A nanobody against a Sulfurimonas STAS domain-containing protein

This site on a STAS domain-containing protein from Sulfurimonas sp. mixes acidic side chains, tyrosines and exposed backbone across helices, loops and strands. A binder must cover that surface while replacing the hydrogen bonds that its polar groups make with water. All structures and outcomes here come from a prediction model, and real binding may differ.

Target: MLKIQRDYNDEYIVYKCMGSMNVNDLEKFESMIQEDIAKTYAFIFSFRYLHNIDADAVKFLHEVYVLGVNNACEMIISGLNMQVAIMIEVFRTDKLYTVKKNLIDAKEMLDSGYDEALYYS

Starting nanobody: QVQLQESGGGLVQTGGSLRLSCKASGRTFNIYSMAWSRQAPGKQREFVASIRWSSGRAYYSGSVKGRFTVSRDNAKETVYLQMNDLKPEDSAVYYCAAKVEEPEGGPDVIKLYWGRGTQVTVSS

In silico complex, binder last:
């Protein structure tokens, strides 16, 4: 069963995904994304506590990427365990999403894009 | 109602440069962010770059980082995409997007608008 905790700030939203992701979780997951997608510049999906993902859920992540691009959002995944990483790689999902090792690195990438040094030089 | 007009596309040789522009126009609105995406035939649309309007902070996809630069002109309500060191795989229709606040949309309502796109073709 998939559990999702949302953590908001002004610039991006973090979805901490926990448990298992399969076809039965996808309608609720999409509904949450649709609720948030107009309010943010970027999504970080943290999979640190995601134990497994099936093929239907990976195909859905492709649809989520398309939704994000169609809403001008940056789309990032992080915290892949070996099993989930293999699935992501087999379906070429890593060719779409920005992949980071962990949530800290994902946040730092987005936060460094907020460096205003260019504006004062 | 906001309208987006892209310009600057065309045919260019590998290693060359192009500069795309996109102007937002219409009735009263405040720009929240603007972005570029692209779509090649037979491929899905992909994110290229975006810029937050208030701060000017920019974000880039990995495939264009270091080669492309997004910038803005607040007074003209225009976003630019400077594309350097172009490659054949950069050939696509480039679309401009804008997230805007409209007073008639109510508080905290952001609307998304898309341009019609401009073709970029990079020859070998």

Numbering runs sequentially along each chain, without an antibody scheme. Substitutions are always in the binder, and each mutant is compared with the baseline, the best design so far.

Q: Say we change glycine 56 to glutamate in CDR2 and leucine 112 to aspartate in CDR3. Gly56 has no steady contact, while Leu112 rests on target Asn71. Is a gain, a loss or no real change predicted?

A: A large loss, with no reliable docking. Adding two acids near an acidic surface while removing a packing side chain is a plausible cause.

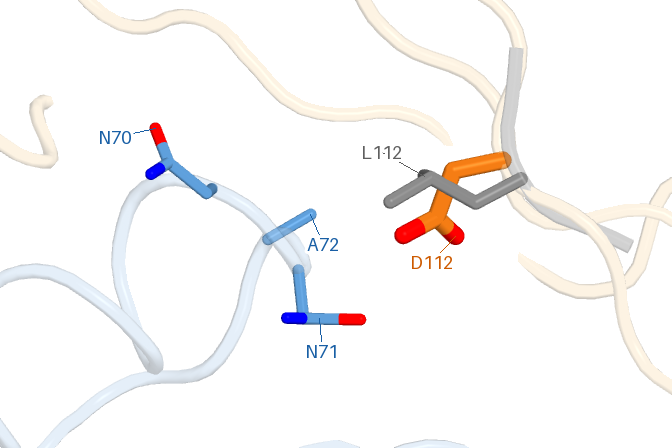
Leucine 112 to aspartate by target Asn70, Asn71 and Ala72, with the old side chain gray, the new one orange and the target blue. Only one of the repeated predictions is pictured each time, with dashes for its possible hydrogen bonds; only those that persist from model to model count as bonds in the text.

Q: Following proline 107 to glycine and aspartate 108 to proline, at CDR3 positions without steady target contacts, how does predicted binding compare with the baseline?

A: It is comparable, and the baseline stays. Neither new residue engages the target, which probably explains the tolerance.

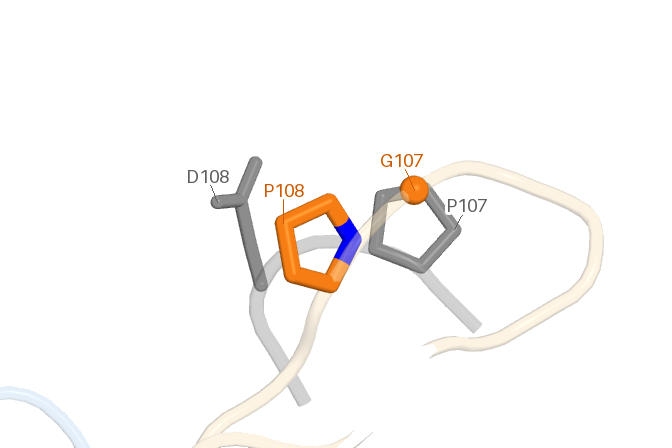
Proline 107 to glycine and aspartate 108 to proline, with no target residue near enough to draw.

Q: Consider ordering serine 33 to alanine with tyrosine 59 to asparagine. Ser33, in CDR1, lies against target Tyr41, and Tyr59, in CDR2, against target Leu110 and Gly113. Should we expect better or worse binding?

A: Neither; the prediction is about the same, so the baseline stands. Both replacements only graze the target, but new packing elsewhere, including binder Lys99 on target Ala72, may compensate.

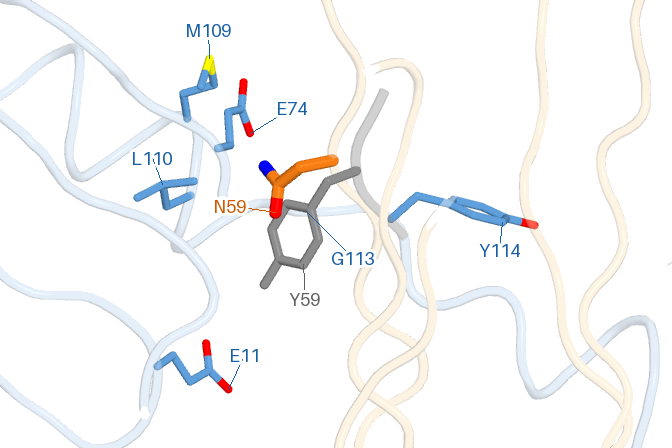
Tyrosine 59 to asparagine near target Glu74, Met109, Leu110 and Gly113.

Q: Say we make tyrosine 32 to lysine, serine 55 to alanine and arginine 57 to asparagine. Tyr32 packs against target Tyr41 and forms a backbone hydrogen bond with it, Ser55 has no steady partner, and Arg57 rests on target Gly113. Predicted gain, loss or no change?

A: A large gain, making this the baseline. Lys32 keeps only the packing, Ala55 stays clear, and Asn57 brushes target residues 111 to 113. Elsewhere, binder Ser50 and Tyr59 engage target Glu74, and binder Gln44 meets target Val66. Better overall seating may be responsible, though no single substitution can be credited.

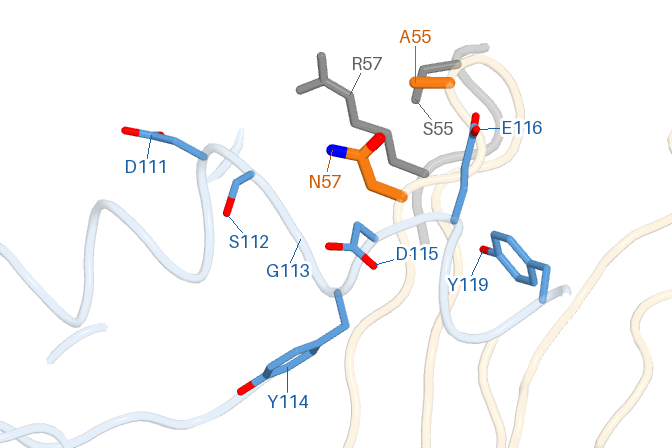
Arginine 57 to asparagine and serine 55 to alanine beside target Asp111 through Glu116.

Q: Ala58, in CDR2, pairs its backbone with that of target Tyr114, while Pro103, in CDR3, has no steady contact. Following alanine 58 to valine and proline 103 to lysine, how does modelled binding compare?

A: It is far better, and this mutant becomes the baseline. Val58 keeps the pairing and adds packing on target Ala117, probably helped by valine's preference for extended backbone. Lys103 finds no partner but could contribute through charge or loop shape.

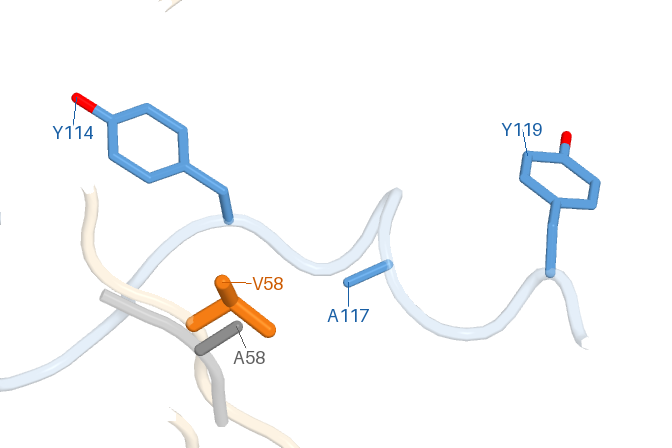
Alanine 58 to valine near target Tyr114, Ala117 and Tyr119.

Q: Suppose we order valine 58 to alanine with leucine 112 to isoleucine. Val58 holds target Tyr114 and Ala117, and Leu112 touches target Asn71. Better or worse in the model?

A: Far worse. Ile112 keeps its contact, but Ala58 loses the backbone pairing, and binder Arg52 loses its salt bridge to target Glu74. A loosened CDR2 is the likely cause.

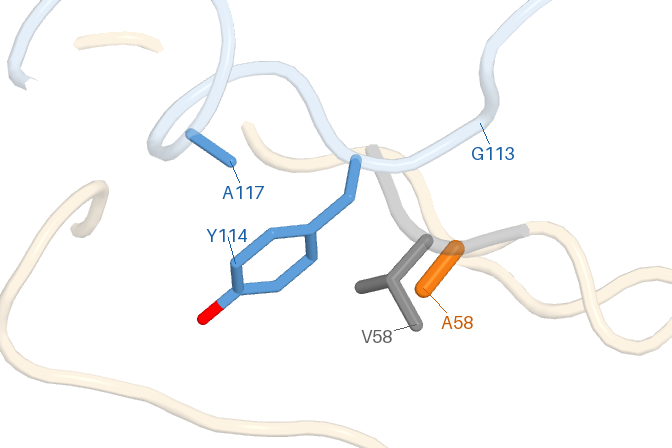
Valine 58 to alanine near target Gly113, Tyr114 and Ala117.

Q: Say we make serine 33 to aspartate, tyrosine 59 to histidine and lysine 99 to asparagine. On the target, Ser33 touches Tyr41, Tyr59 covers Glu74, Leu110 and Gly113, and CDR3's Lys99 hydrogen-bonds to the backbone of Thr40, Asn71 and Ala72. What change is predicted?

A: A large loss, and the model cannot place the binder confidently. Asparagine probably lacks the reach and charge to serve those backbone carbonyls, although the other substitutions may share the blame.

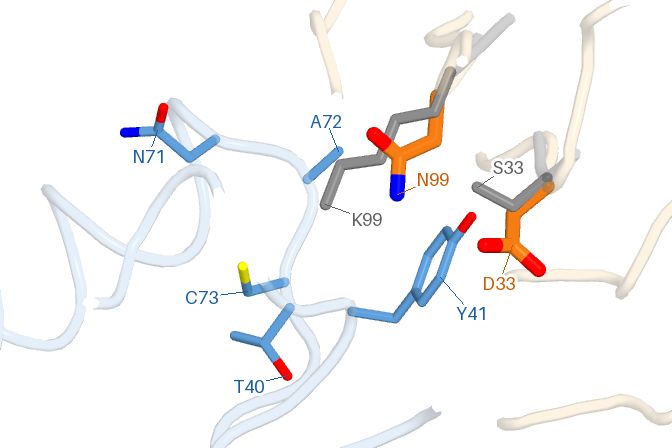
Lysine 99 to asparagine and serine 33 to aspartate, laid onto the earlier pose near target Thr40, Tyr41, Asn71 and Ala72.

Q: Ser33 lies on target Tyr41, and Asn57 now hydrogen-bonds to the backbone of target Asp111. Following serine 33 to aspartate and asparagine 57 to threonine, how does predicted binding compare?

A: It is far worse. Asp33 still touches target Tyr41, while Thr57 trades the hydrogen bond for packing on target Gly113. That trade may be costly, as may an acid against an aromatic ring.

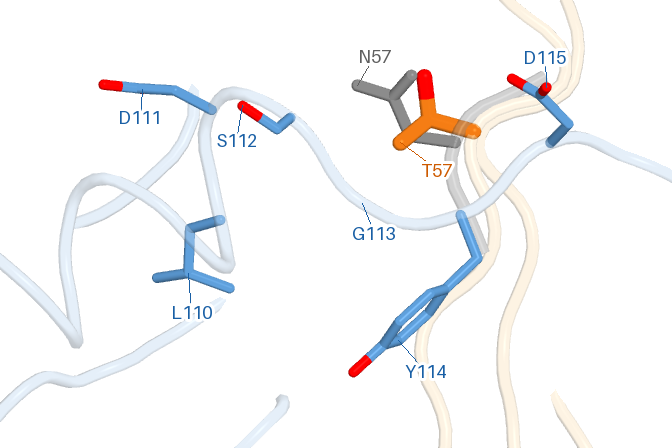
Asparagine 57 to threonine near target Asp111, Ser112 and Gly113.

Q: Consider ordering alanine 97 to isoleucine with isoleucine 110 to tyrosine. In CDR3, Ala97 grazes target Ala72 and Ile110 grazes target Tyr41. Is binding expected to improve or drop?

A: It is predicted to drop sharply. Ile97 presses on target Ala72, and Tyr110 pairs backbones with target Ala38 and covers Lys39 through Tyr41. However, binder Trp114 loses its hydrogen bond to the backbone of target Asn70, perhaps because the added bulk displaces it.

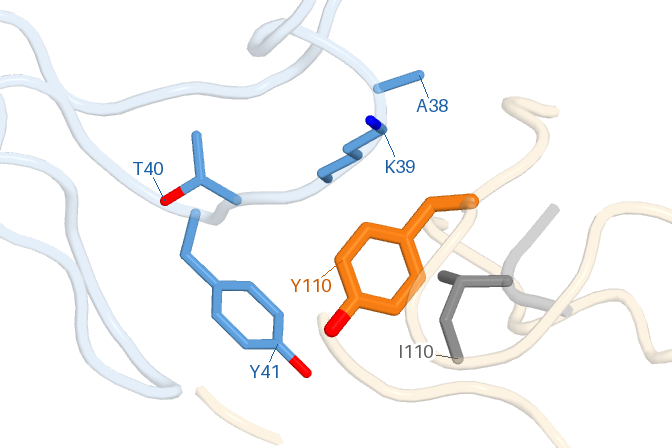
Isoleucine 110 to tyrosine beside target Ala38, Lys39, Thr40 and Tyr41.

Q: Say we make serine 50 to asparagine, arginine 52 to asparagine and tyrosine 59 to aspartate. All three CDR2 residues contact target Glu74, and Arg52 forms salt bridges with both it and target Glu11. Predicted gain, loss or no change?

A: A large loss, without a dependable pose. Removing the positive partner of two glutamates and adding an acid nearby probably turns attraction into repulsion.

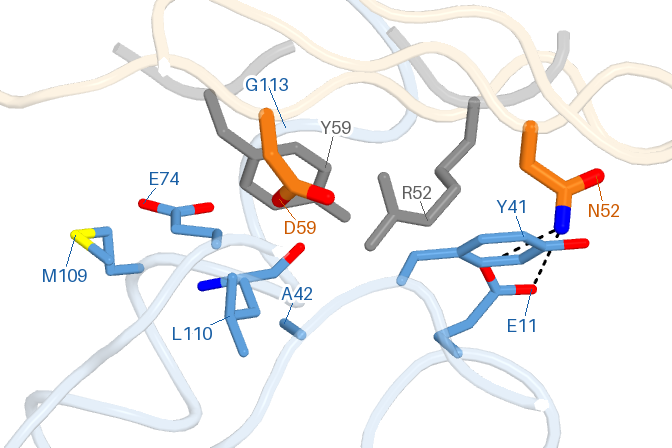
Tyrosine 59 to aspartate and arginine 52 to asparagine near target Glu11, Tyr41, Glu74 and Leu110.

Q: Following serine 33 to isoleucine, beside target Tyr41, and valine 58 to alanine, beside target Tyr114 and Ala117, how does modelled binding compare?

A: It is far worse. Ile33 keeps its contact, but the binder shifts, Ala58 disengages, and binder Tyr59 loses its hydrogen bond to the backbone of target Leu110. Crowding at 33 or weaker support at 58 could be responsible.

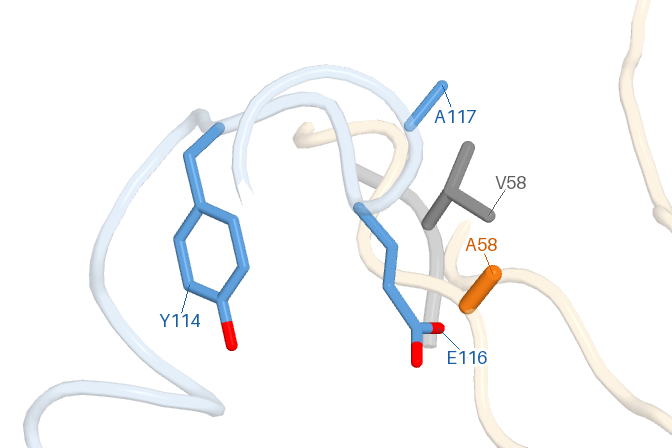
Valine 58 to alanine near target Tyr114, Glu116 and Ala117.

Q: Suppose we order serine 33 to arginine, asparagine 57 to arginine and valine 58 to alanine. The old residues contact target Tyr41, Asp111 and Tyr114, respectively. Better or worse in the model?

A: Far worse. Arg33 gains a salt bridge to target Glu74 and bonds to the backbone of target Ala72, which binder Lys99 releases, suggesting competition. Arg57 and Ala58 keep their hydrogen bonds, but packing on target Ala117 disappears.

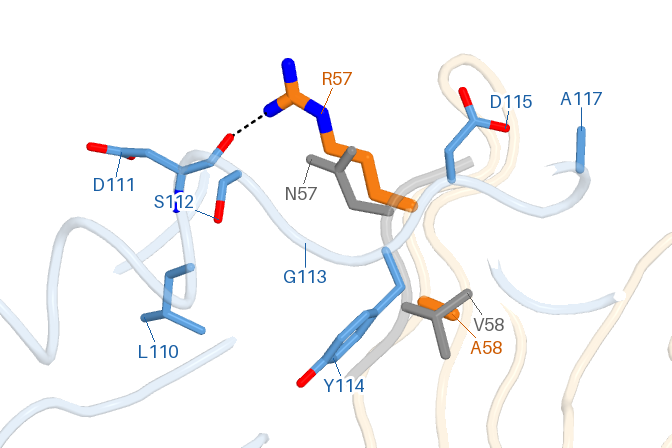
Asparagine 57 to arginine and valine 58 to alanine near target Asp111, Gly113, Tyr114 and Ala117.

Q: Say we make valine 58 to isoleucine, alanine 97 to valine and isoleucine 110 to valine. Val58 holds target Tyr114 and Ala117, while the others lightly touch target Ala72 and Tyr41, respectively. What change is predicted?

A: A large loss. Ile58 keeps the backbone pairing but packs against target Tyr114 instead of Ala117, and Val110 skims target Ala38. Val97 presses on target Ala72, possibly crowding binder Lys99, which loses its hydrogen bond there.

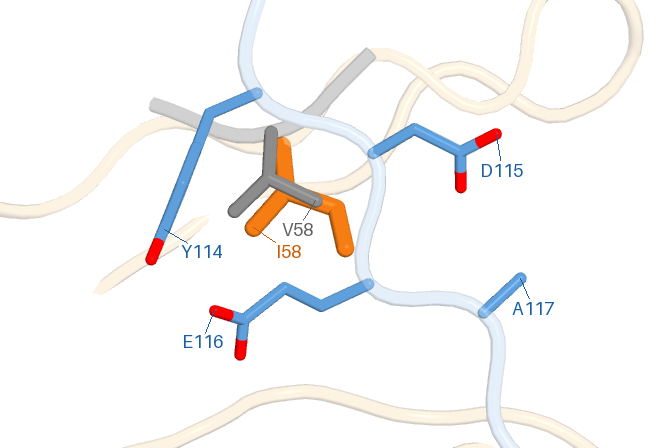
Valine 58 to isoleucine near target Tyr114 through Ala117.

Q: Ser33 touches target Tyr41, and Lys99 bonds to the target backbone at Thr40, Asn71 and Ala72. Following serine 33 to methionine and lysine 99 to isoleucine, how does predicted binding compare?

A: It is far worse, with no convincing placement. Isoleucine's side chain cannot donate hydrogen bonds, likely stranding those carbonyls, and methionine may add crowding.

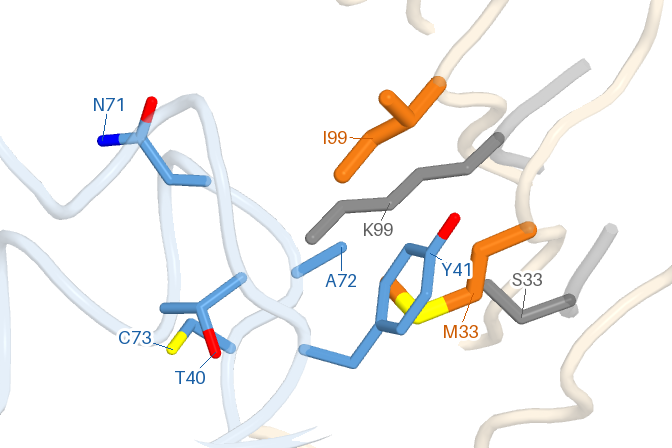
Lysine 99 to isoleucine and serine 33 to methionine near target Thr40, Tyr41, Asn71 and Ala72.

Q: Consider ordering glycine 56 to leucine with isoleucine 110 to valine. The old residues just brush target Tyr114 and Tyr41, respectively. Should we expect better or worse binding?

A: Far worse, in the model. Leu56 grazes target Leu118, Val110 grazes target Ala38, and binder Lys99 again loses its bond to target Ala72. These small changes hardly explain the drop; CDR2 may need glycine's flexibility.

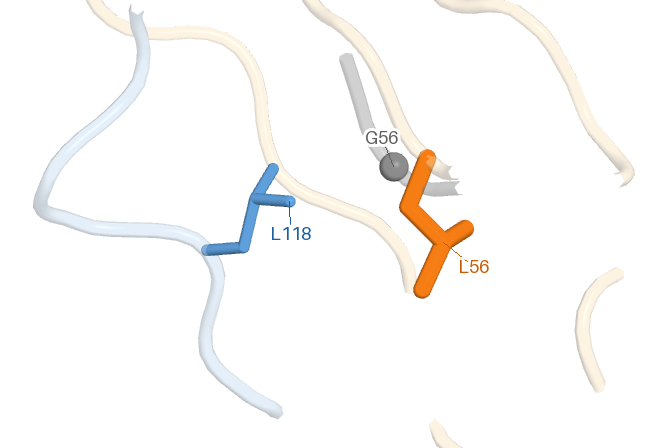
Glycine 56 to leucine near target Leu118.

Q: Say we make asparagine 57 to lysine and isoleucine 110 to phenylalanine. Asn57 bonds to the backbone of target Asp111, and Ile110 skims target Tyr41. Predicted gain, loss or no change?

A: A gain, and both are kept. Lys57 preserves the hydrogen bond and brings positive charge to an acidic loop. Phe110 pairs backbones with target Ala38 and covers Lys39 through Tyr41, though binder Lys99 loses its packing on that tyrosine. Tyr110 makes the same contacts, so that mutant's loss may stem from Ile97 or the extra hydroxyl.

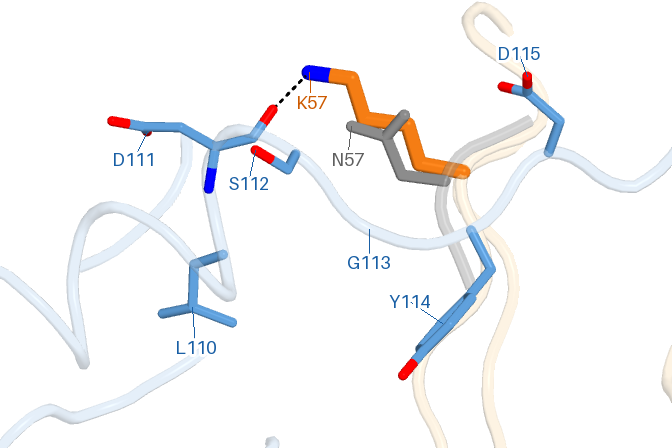
Asparagine 57 to lysine near target Asp111, Ser112 and Gly113.

This mutant is the best overall, predicted to bind far better than the start through a confidently modelled interface. It carries Lys32, Ala55, Lys57, Val58, Lys103 and Phe110.

Final nanobody: QVQLQESGGGLVQTGGSLRLSCKASGRTFNIKSMAWSRQAPGKQREFVASIRWSAGKVYYSGSVKGRFTVSRDNAKETVYLQMNDLKPEDSAVYYCAAKVEEKEGGPDVFKLYWGRGTQVTVSS

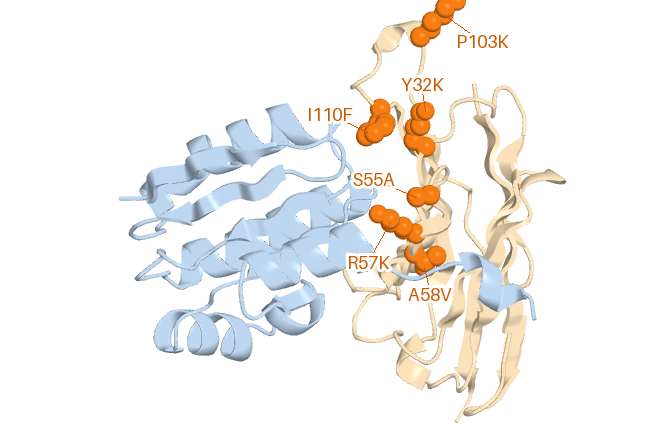
The whole final complex, target pale blue and binder pale orange, with side chains that differ from the start as orange spheres.

The predictions favor a binder that satisfies the target's backbone and acids. Binder Lys99 supplies a long, charged donor to target Thr40, Asn71 and Ala72, while binder Arg52 and Ser50 serve target Glu74, with Arg52 also reaching Glu11. Along target residues 110 to 116, the favored binder residues are flexible Gly56, a donor such as Lys57, compact branched Val58 and Tyr59, although an early baseline tolerates Asn59. Binder Phe110 covers the target loop around Thr40, and binder Leu112 and Trp114 hold target Asn71 and Asn70.

The predictions disfavor new acids at the interface, anything larger than serine at binder position 33, extra bulk at 56 or 97, a return to alanine at 58, and replacement of Arg52 or Lys99. Because these substitutions always come in combinations, each preference remains an inference.